Nanobody design against a GntR family regulator from Paenibacillus aquistagni

Target sequence: MFVPIQVDENSTEPMYAQIENQLRALILSGRVETGTLLPSIREFASQLQCSIITVRRVYQDLENEGLLRTKQGTGTFVAEVEQGEKDQYREKAVEDALRIAVQAALQMKLRKQEFKELVDRVIQENWSDEGGGER

Starting nanobody: QVQLQESGGGLVQPGGSLRLSCIASGRTSRIQIMGWFRQVPGKERTFVSGIDLDIGFTYYVNSVKGRFTISRDRAKNTVYLQMNSLKPEDTAVYYCAAQETGSSDPYWGQGTQVTVSS

The predicted pose of the binder on its target:
């Protein structure tokens, strides 16, 4: 199975957090659908070239959050999550990232209007390039 | 029903390059991701690289990052794997794989042998 996750060994974010956050986003955005059987811990650790302890933590954390379920003898699969919960999670995740960006701007002493202009520029650069025909 | 045909494997010296191709045919409209796995005799098939056909997101196993480049030609339903700076540990059968939206079970090609040896 393909799981579209890219790990950055040079990041200050811990390995398990990078994997966990990307997998959570894939599940809650619907790119990995409810009922999908995920790779075994060994297979996924091999794909990501990380320890099986790291993958076990990711699967356990996401199972504790209700996003994964494990069936003995079958493996780990994506749990059913209500659409309202998916929508709330997606909005909260984007909002949290925006809060981090605002804090960084305040630390660099950008004025509010300077920050808004930077945000508009970043949006213009990324959305117009990503768009192709699918908006 | 999707059929995958790989080509481009062969024998090369360490440090050399090869370019693999994979053409998808049949009912390809639902394919979301294509990419490559490899298998060394006696071991499980392991992930090498993938590309999301819609948004172009590419990803790699860390051992090939910076050396291998995956790309796509959507008009031809083809993906390529440019393999540079090849090492003996890259020796394997390389399988093309294609995964439909919502599926966990990809379609597989028959494989192409890559051998890196002096």
């Amino acid at each position: 199975m393909f799981v579209p996750i890219q790990v950055d060994e040079n990041s200050t974010e811990p390995m398990y957090a990078q994997i966990e956050n990307q997998l959570r986003a894939l599940i809650l955005s619907g790119r990995v659908e409810t009922g999908t059987l995920l790779p075994s811990i060994r297979e996924f650790a091999s794909q990501l070239q990380c320890s099986i302890i790291t993958v076990r933590r990711v699967y356990q954390d996401l199972e504790n959050e209700g996003l994964l379920r494990t069936k003995q003898g079958t493996g780990t699969f994506v749990a059913e999550v209500e659409q309202g919960e998916k929508d709330q999670y997606r909005e909260k995740a984007v909002e949290d990232a925006l809060r981090i960006a605002v804090q960084a701007a305040l630390q660099m002493k950008l004025r509010k209007q300077e920050f808004k202009e930077l945000v508009d520029r970043v949006i213009q650069e990324n959305w117009s390039d990503e768009g192709g025909g699918e908006r | 029903q999707v059929q995958l045909q790989e080509s481009g494997g062969g024998l090369v010296q360490p440090g050399g390059s090869l370019r693999l191709s994979c053409i998808a045919s049949g009912r390809t409209s639902r394919i979301q991701i294509m990419g490559w796995f490899r298998q060394v005799p006696g071991k499980e098939r392991t992930f090498v690289s993938g590309i999301d056909l819609d948004i172009g997101f590419t990803y790699y196993v860390n051992s090939v990052k910076g050396r291998f480049t995956i790309s796509r030609d959507r008009a031809k339903n083809t993906v390529y794997l440019q393999m540079n700076s090849l090492k003996p540990e890259d020796t394997a059968v390389y399988y093309c794989a294609a995964q439909e939206t919502g599926s966990s079970d990809p379609y597989w090609g028959q494989g192409t042998q890559v051998t890196v040896s002096s």

The site centred on the target's N-terminal loop, from Met1 to Glu9, along with Arg31, Gln47 and Gln49. The nanobody met it with both its CDR loops and its framework. Residues are numbered sequentially along each chain, not by an antibody scheme. All structures and binding effects here were computed, and none was measured. Each round tested an edit on the best design so far, the incumbent.

Round 1 changed the binder's Gly50 to Ser. This CDR2 glycine only grazed the target's Phe2. The mutant looked like a step backward in predicted binding, and the starting design stayed. No reliable complex emerged, so the cause was uncertain, but there may have been little room for a side chain beside the target's ring.

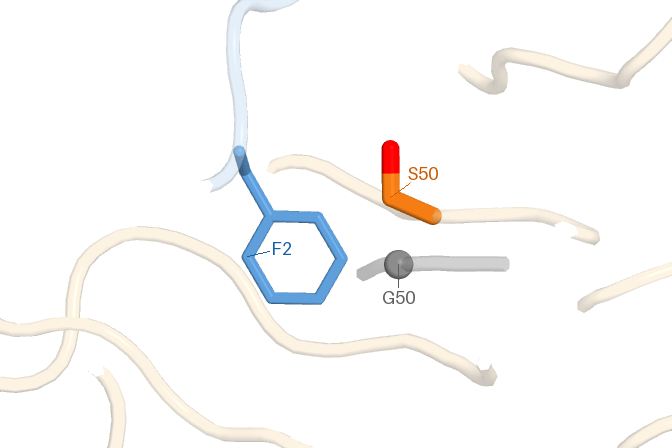
Gly50 to Ser near the target's Phe2, with the old residue in gray, the new side chain in orange and the target in blue. Dashes in these pictures mark polar contacts in a single prediction; a bond that most other predictions lack is treated as absent in the text.

Round 2 changed Tyr59 to Thr in CDR2, where the tyrosine lay against the target's Pro4 and Gln6. Upon this edit, the complex was predicted to form far less readily, and the tyrosine was kept. The variant could not be placed with confidence. A short, branched side chain probably could not cover the target's loop as a broad ring did.

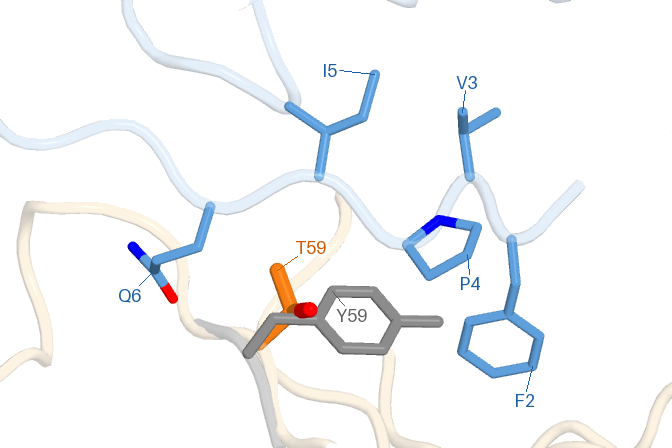
Tyr59 to Thr, with the variant laid onto the earlier pose beside the target's Phe2 through Gln6.

Round 3 changed Gln32 to His in CDR1. The glutamine made only glancing contact with the target's Arg31. Predicted binding was worse than the incumbent's, and the edit was dropped. The variant's position on the target was uncertain, and so faint an original contact did little to explain the loss.

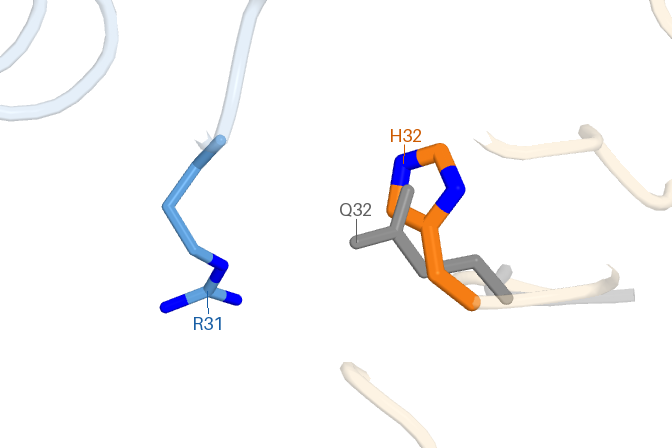
Gln32 to His beside the target's Arg31.

Round 4 changed Phe57 to Ile in CDR2, at a residue that had no consistent contact with the target. The variant's modelled grip was looser than before, so phenylalanine stayed. No dependable binding arrangement was found, and the contacts offered no reason why.

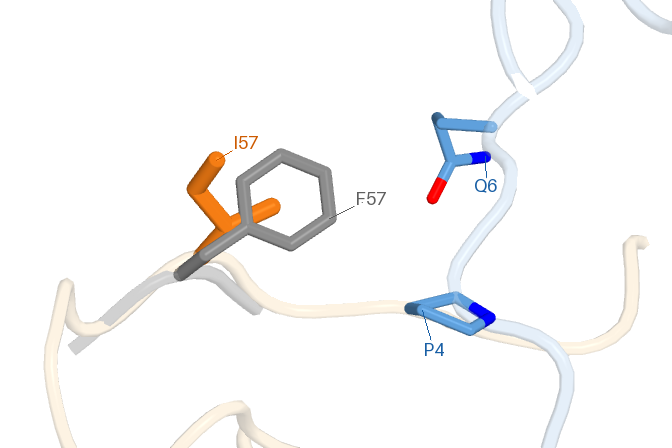
Phe57 to Ile, shown with the target's Pro4 and Gln6.

Round 5 changed Thr58 to Ala in CDR2, where the threonine just brushed the target's Gln6. By the model's reckoning, the variant was a stronger binder, and it became the incumbent. Alanine brushed Gln6 just as lightly, so direct contact did not explain the gain. A smaller side chain may have helped the neighbouring binder residues settle against the target.

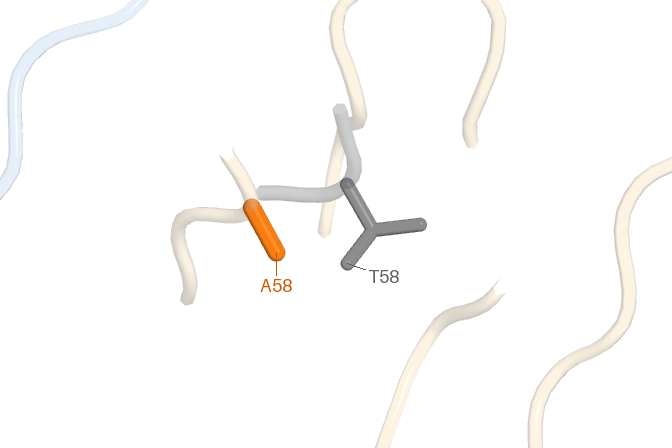
Thr58 to Ala, with no target residue close enough to be drawn.

Round 6 changed that Ala58, with its faint contact to the target's Gln6, to Leu. Predicted binding went down sharply, and alanine was retained. The leucine variant gave no trustworthy complex. With alanine ahead of both threonine and leucine, the position seemed to prefer a small residue, perhaps because bulk disturbed the shape of CDR2.

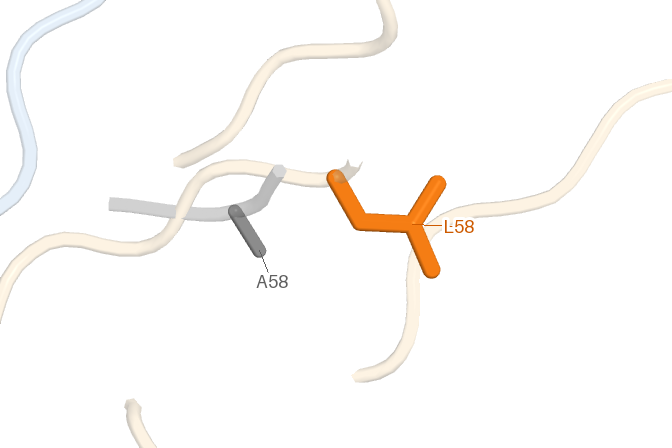
Ala58 to Leu, with no target residue near enough to appear.

Round 7 changed Tyr59 to Phe. In the incumbent, the tyrosine rested along the target's Val3, Pro4, Ile5 and Gln6. The mutant looked like an improvement in predicted binding and was carried forward. Its ring lay against the target's Phe2, Val3 and Pro4, the hydrophobic start of the loop. Unlike threonine, phenylalanine preserved the aromatic surface, and shedding the hydroxyl probably suited these nonpolar neighbours.

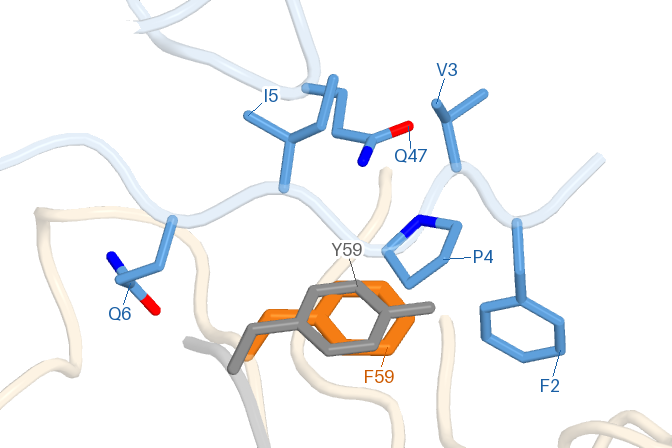
Tyr59 to Phe, with the target's Phe2 through Gln6 and Gln47.

Round 8 changed Phe57 to Leu. By this stage the phenylalanine leaned on the target's Pro4 and Ile5. With the edit, the complex was expected to form less readily, and the incumbent stood. Leucine kept no lasting contact with the target. As with isoleucine, being hydrophobic was apparently not enough without the reach and flat face of a ring.

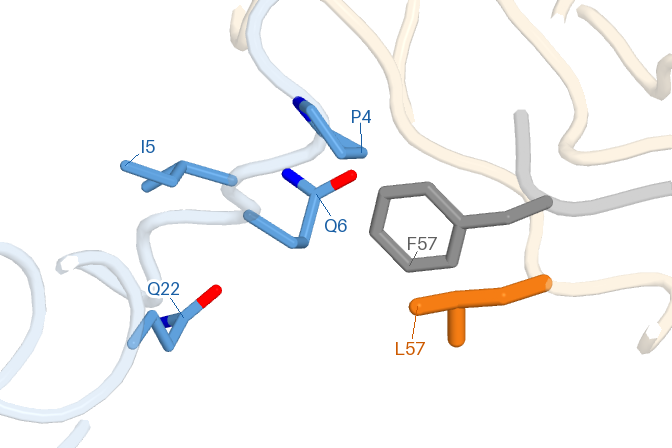
Phe57 to Leu, with the target's Pro4, Ile5, Gln6 and Gln22.

Round 9 changed Gly50, still in marginal contact with the target's Phe2, to Gln. Computed binding was far worse than the incumbent's, and glycine remained. The complex could not be modelled reliably. Serine had lost ground here and the longer glutamine lost heavily, which suggested crowding near the target's Phe2, although burying a polar group could also have hurt both.

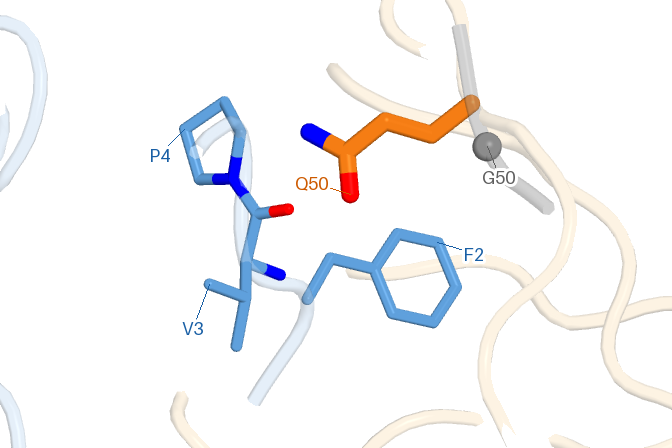
Gly50 to Gln beside the target's Phe2, Val3 and Pro4.

Round 10 changed Phe57 to Gly, removing the ring that met the target's Pro4 and Ile5. The variant's predicted grip was looser than before, and it was set aside. Glycine made no persistent contact with the target. Every replacement tried here had lacked the ring, whose contact with the loop or support of CDR2 probably mattered.

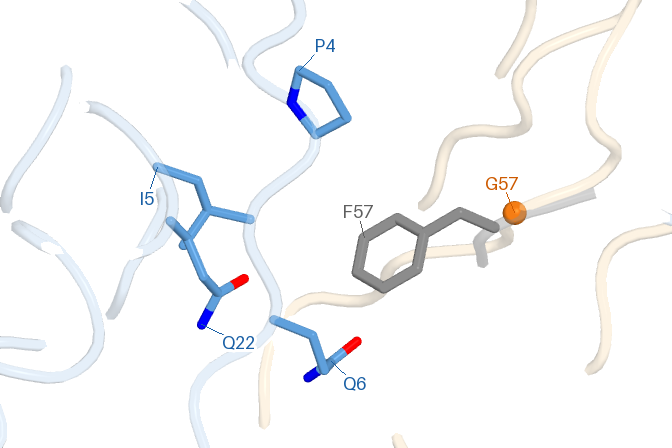
Phe57 to Gly, with the target's Pro4, Ile5, Gln6 and Gln22.

Round 11 changed Ile33 to Leu in CDR1, where the isoleucine sat against the target's Phe2 and Pro4. The model rated the variant a stronger binder, and it took over as incumbent. Leucine touched the same residues, but contacts shifted elsewhere. The binder's Phe59 reached the target's Gln6, its Pro106 met the target's Phe2, and its Ser104 formed a backbone-to-backbone hydrogen bond with the target's Met1. Its Ser63 lost a backbone hydrogen bond to the target's Gln49. Moving the side chain's branch farther from the backbone may have let the target's N-terminus seat better.

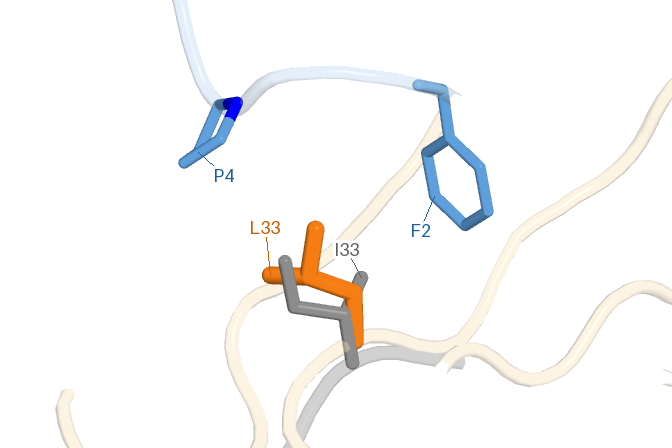
Ile33 to Leu against the target's Phe2 and Pro4.

Round 12 changed Gly102 to Phe in CDR3. The glycine skimmed the target's Glu33 and Thr36. Predicted binding went down, and the edit was not kept. The new ring did contact the target's Val3, Pro4, Val32 and Thr36. However, the binder lost the hydrogen bond from its Gln32 to the target's Arg31 backbone, the contact of its Thr101 with the target's Glu33, and the backbone bond from its Ser104 to the target's Met1. Accommodating the ring probably displaced more useful interactions.

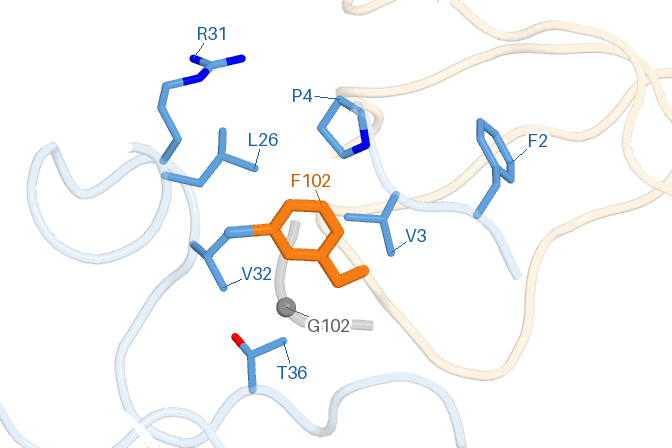
Gly102 to Phe, with the old binder laid onto the new pose near target residues including Val3, Pro4, Val32 and Thr36.

Round 13 changed Ser104 to Leu in CDR3. The serine touched the target's Met1 and Leu37 and shared a backbone hydrogen bond with Met1. In the prediction, the mutant looked like a step backward, so serine stayed. Leucine kept the hydrogen bond and lay against the target's Thr36, Leu37, Leu38 and Pro39. Its own packing against Met1 disappeared, however, as did the contacts of the binder's Gln99 with that methionine and Pro106 with the target's Phe2. The larger side chain seemed to trade away a close hold on the N-terminus.

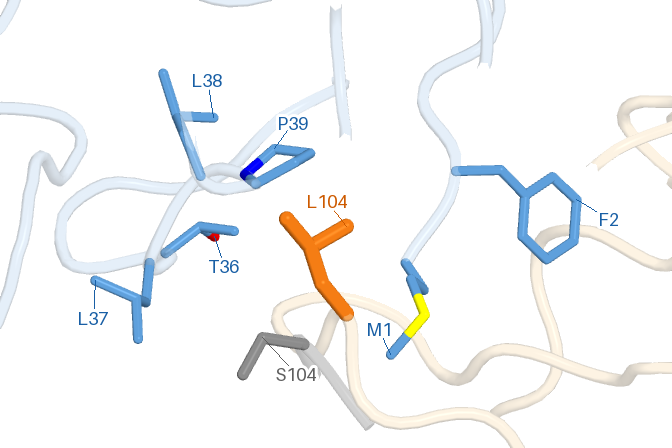
Ser104 to Leu, with the target's Met1, Phe2 and Thr36 through Pro39.

Round 14 changed Phe59 to Ser. The ring covered the target's Phe2, Val3, Pro4 and Gln6. Upon this edit, the complex was predicted to form much less readily, and phenylalanine was retained. Serine reached only Gln6, and the binder's Pro106 lost touch with the target's Phe2. Together with the threonine result, this pointed to a strong need for a large nonpolar surface here.

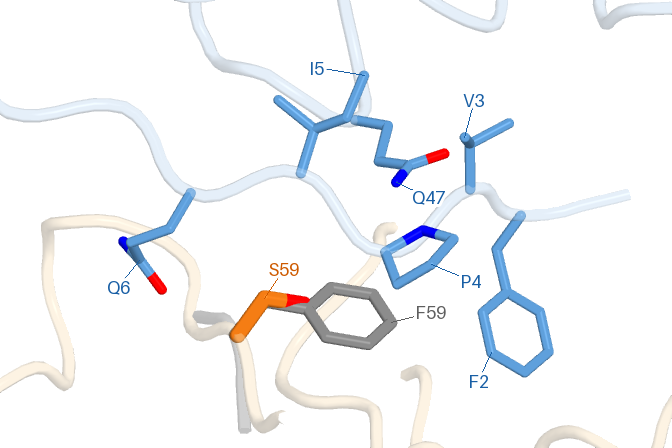
Phe59 to Ser, with the target's Phe2 through Gln6 and Gln47.

Round 15 changed Asp52 to Tyr in CDR2, where the aspartate formed a salt bridge with the target's Arg31. Modelled binding was worse than the incumbent's, and aspartate stayed. Tyrosine pressed against the target's Pro4, Leu26 and Arg31, while the binder's Ser104 stopped packing against the target's Met1. The added surface apparently did not repay the loss of the charge pair and that contact.

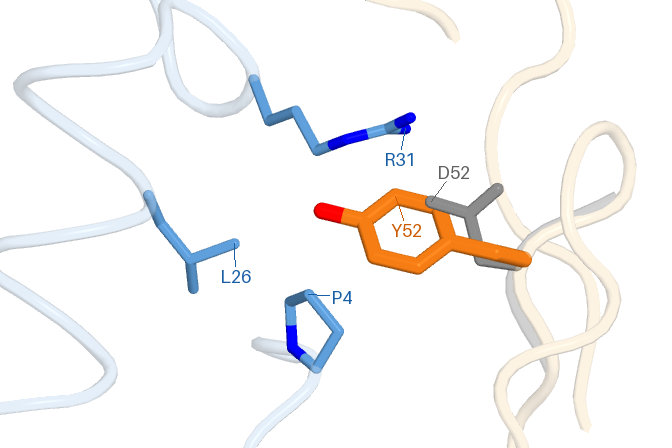
Asp52 to Tyr near the target's Pro4, Leu26 and Arg31.

Round 16 changed Gln99 to Phe in CDR3. The glutamine nestled against the target's Met1 and Phe2 and hydrogen-bonded to the Phe2 backbone. The variant's predicted grip was far looser than before, and the edit was discarded. No credible complex was obtained. A phenylalanine side chain cannot make that hydrogen bond, and its rigid bulk may also have crowded the target's N-terminus.

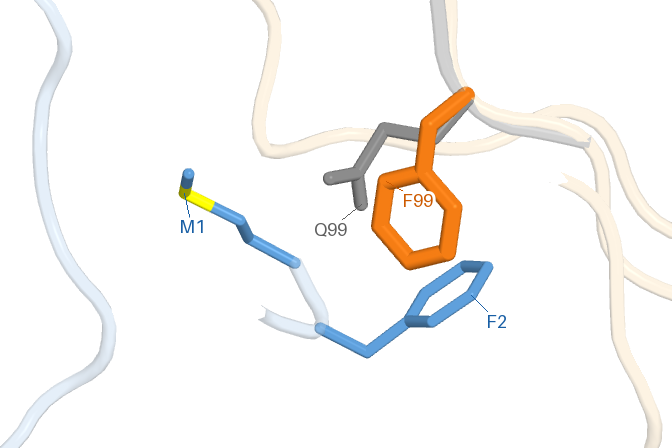
Gln99 to Phe, with the variant laid onto the earlier pose beside the target's Met1 and Phe2.

The best design overall came from round 11 and carried Thr58 to Ala, Tyr59 to Phe and Ile33 to Leu. It was predicted to bind far better than the starting nanobody, with a confidently modelled interface.

Final nanobody: QVQLQESGGGLVQPGGSLRLSCIASGRTSRIQLMGWFRQVPGKERTFVSGIDLDIGFAFYVNSVKGRFTISRDRAKNTVYLQMNSLKPEDTAVYYCAAQETGSSDPYWGQGTQVTVSS

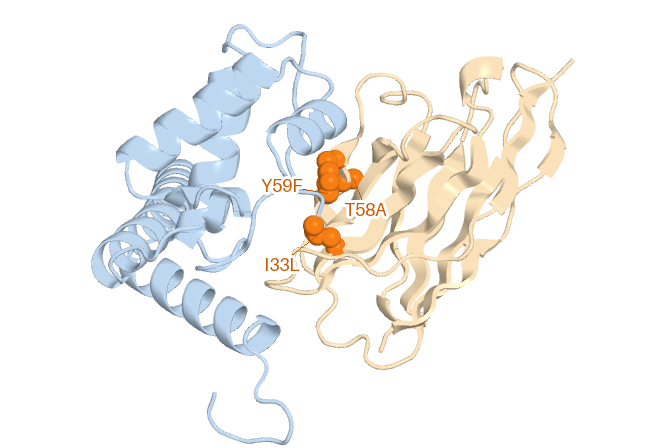
The whole final complex, with the target in pale blue, the binder in pale orange and the side chains that differ from the start as orange spheres.

The predictions favored a close hydrophobic fit around the target's Phe2 and Pro4. On the binder, that meant leucine at 33 and phenylalanine at 57 and 59, with the untested Phe37, Phe47, Ala97 and Pro106 also surrounding the target's Phe2. Polar partners appeared to secure this core: Gln99 and Ser104 for the target's N-terminal backbone, and Asp52 and Gln32 for its Arg31. The binder's Asp54 also paired with that arginine, while its Tyr60 and Asn62 hydrogen-bonded to the target's Gln6 and Glu9, though none of these was varied.

The predictions also favored keeping the binder small at certain positions, with glycine at 50 and 102, alanine at 58 and serine at 104. The edits to avoid were those that removed the rings at 57 and 59, gave up the charge at 52 or the hydrogen bond at 99, or added bulk that won new contacts while loosening the hold on the target's Met1 and Phe2.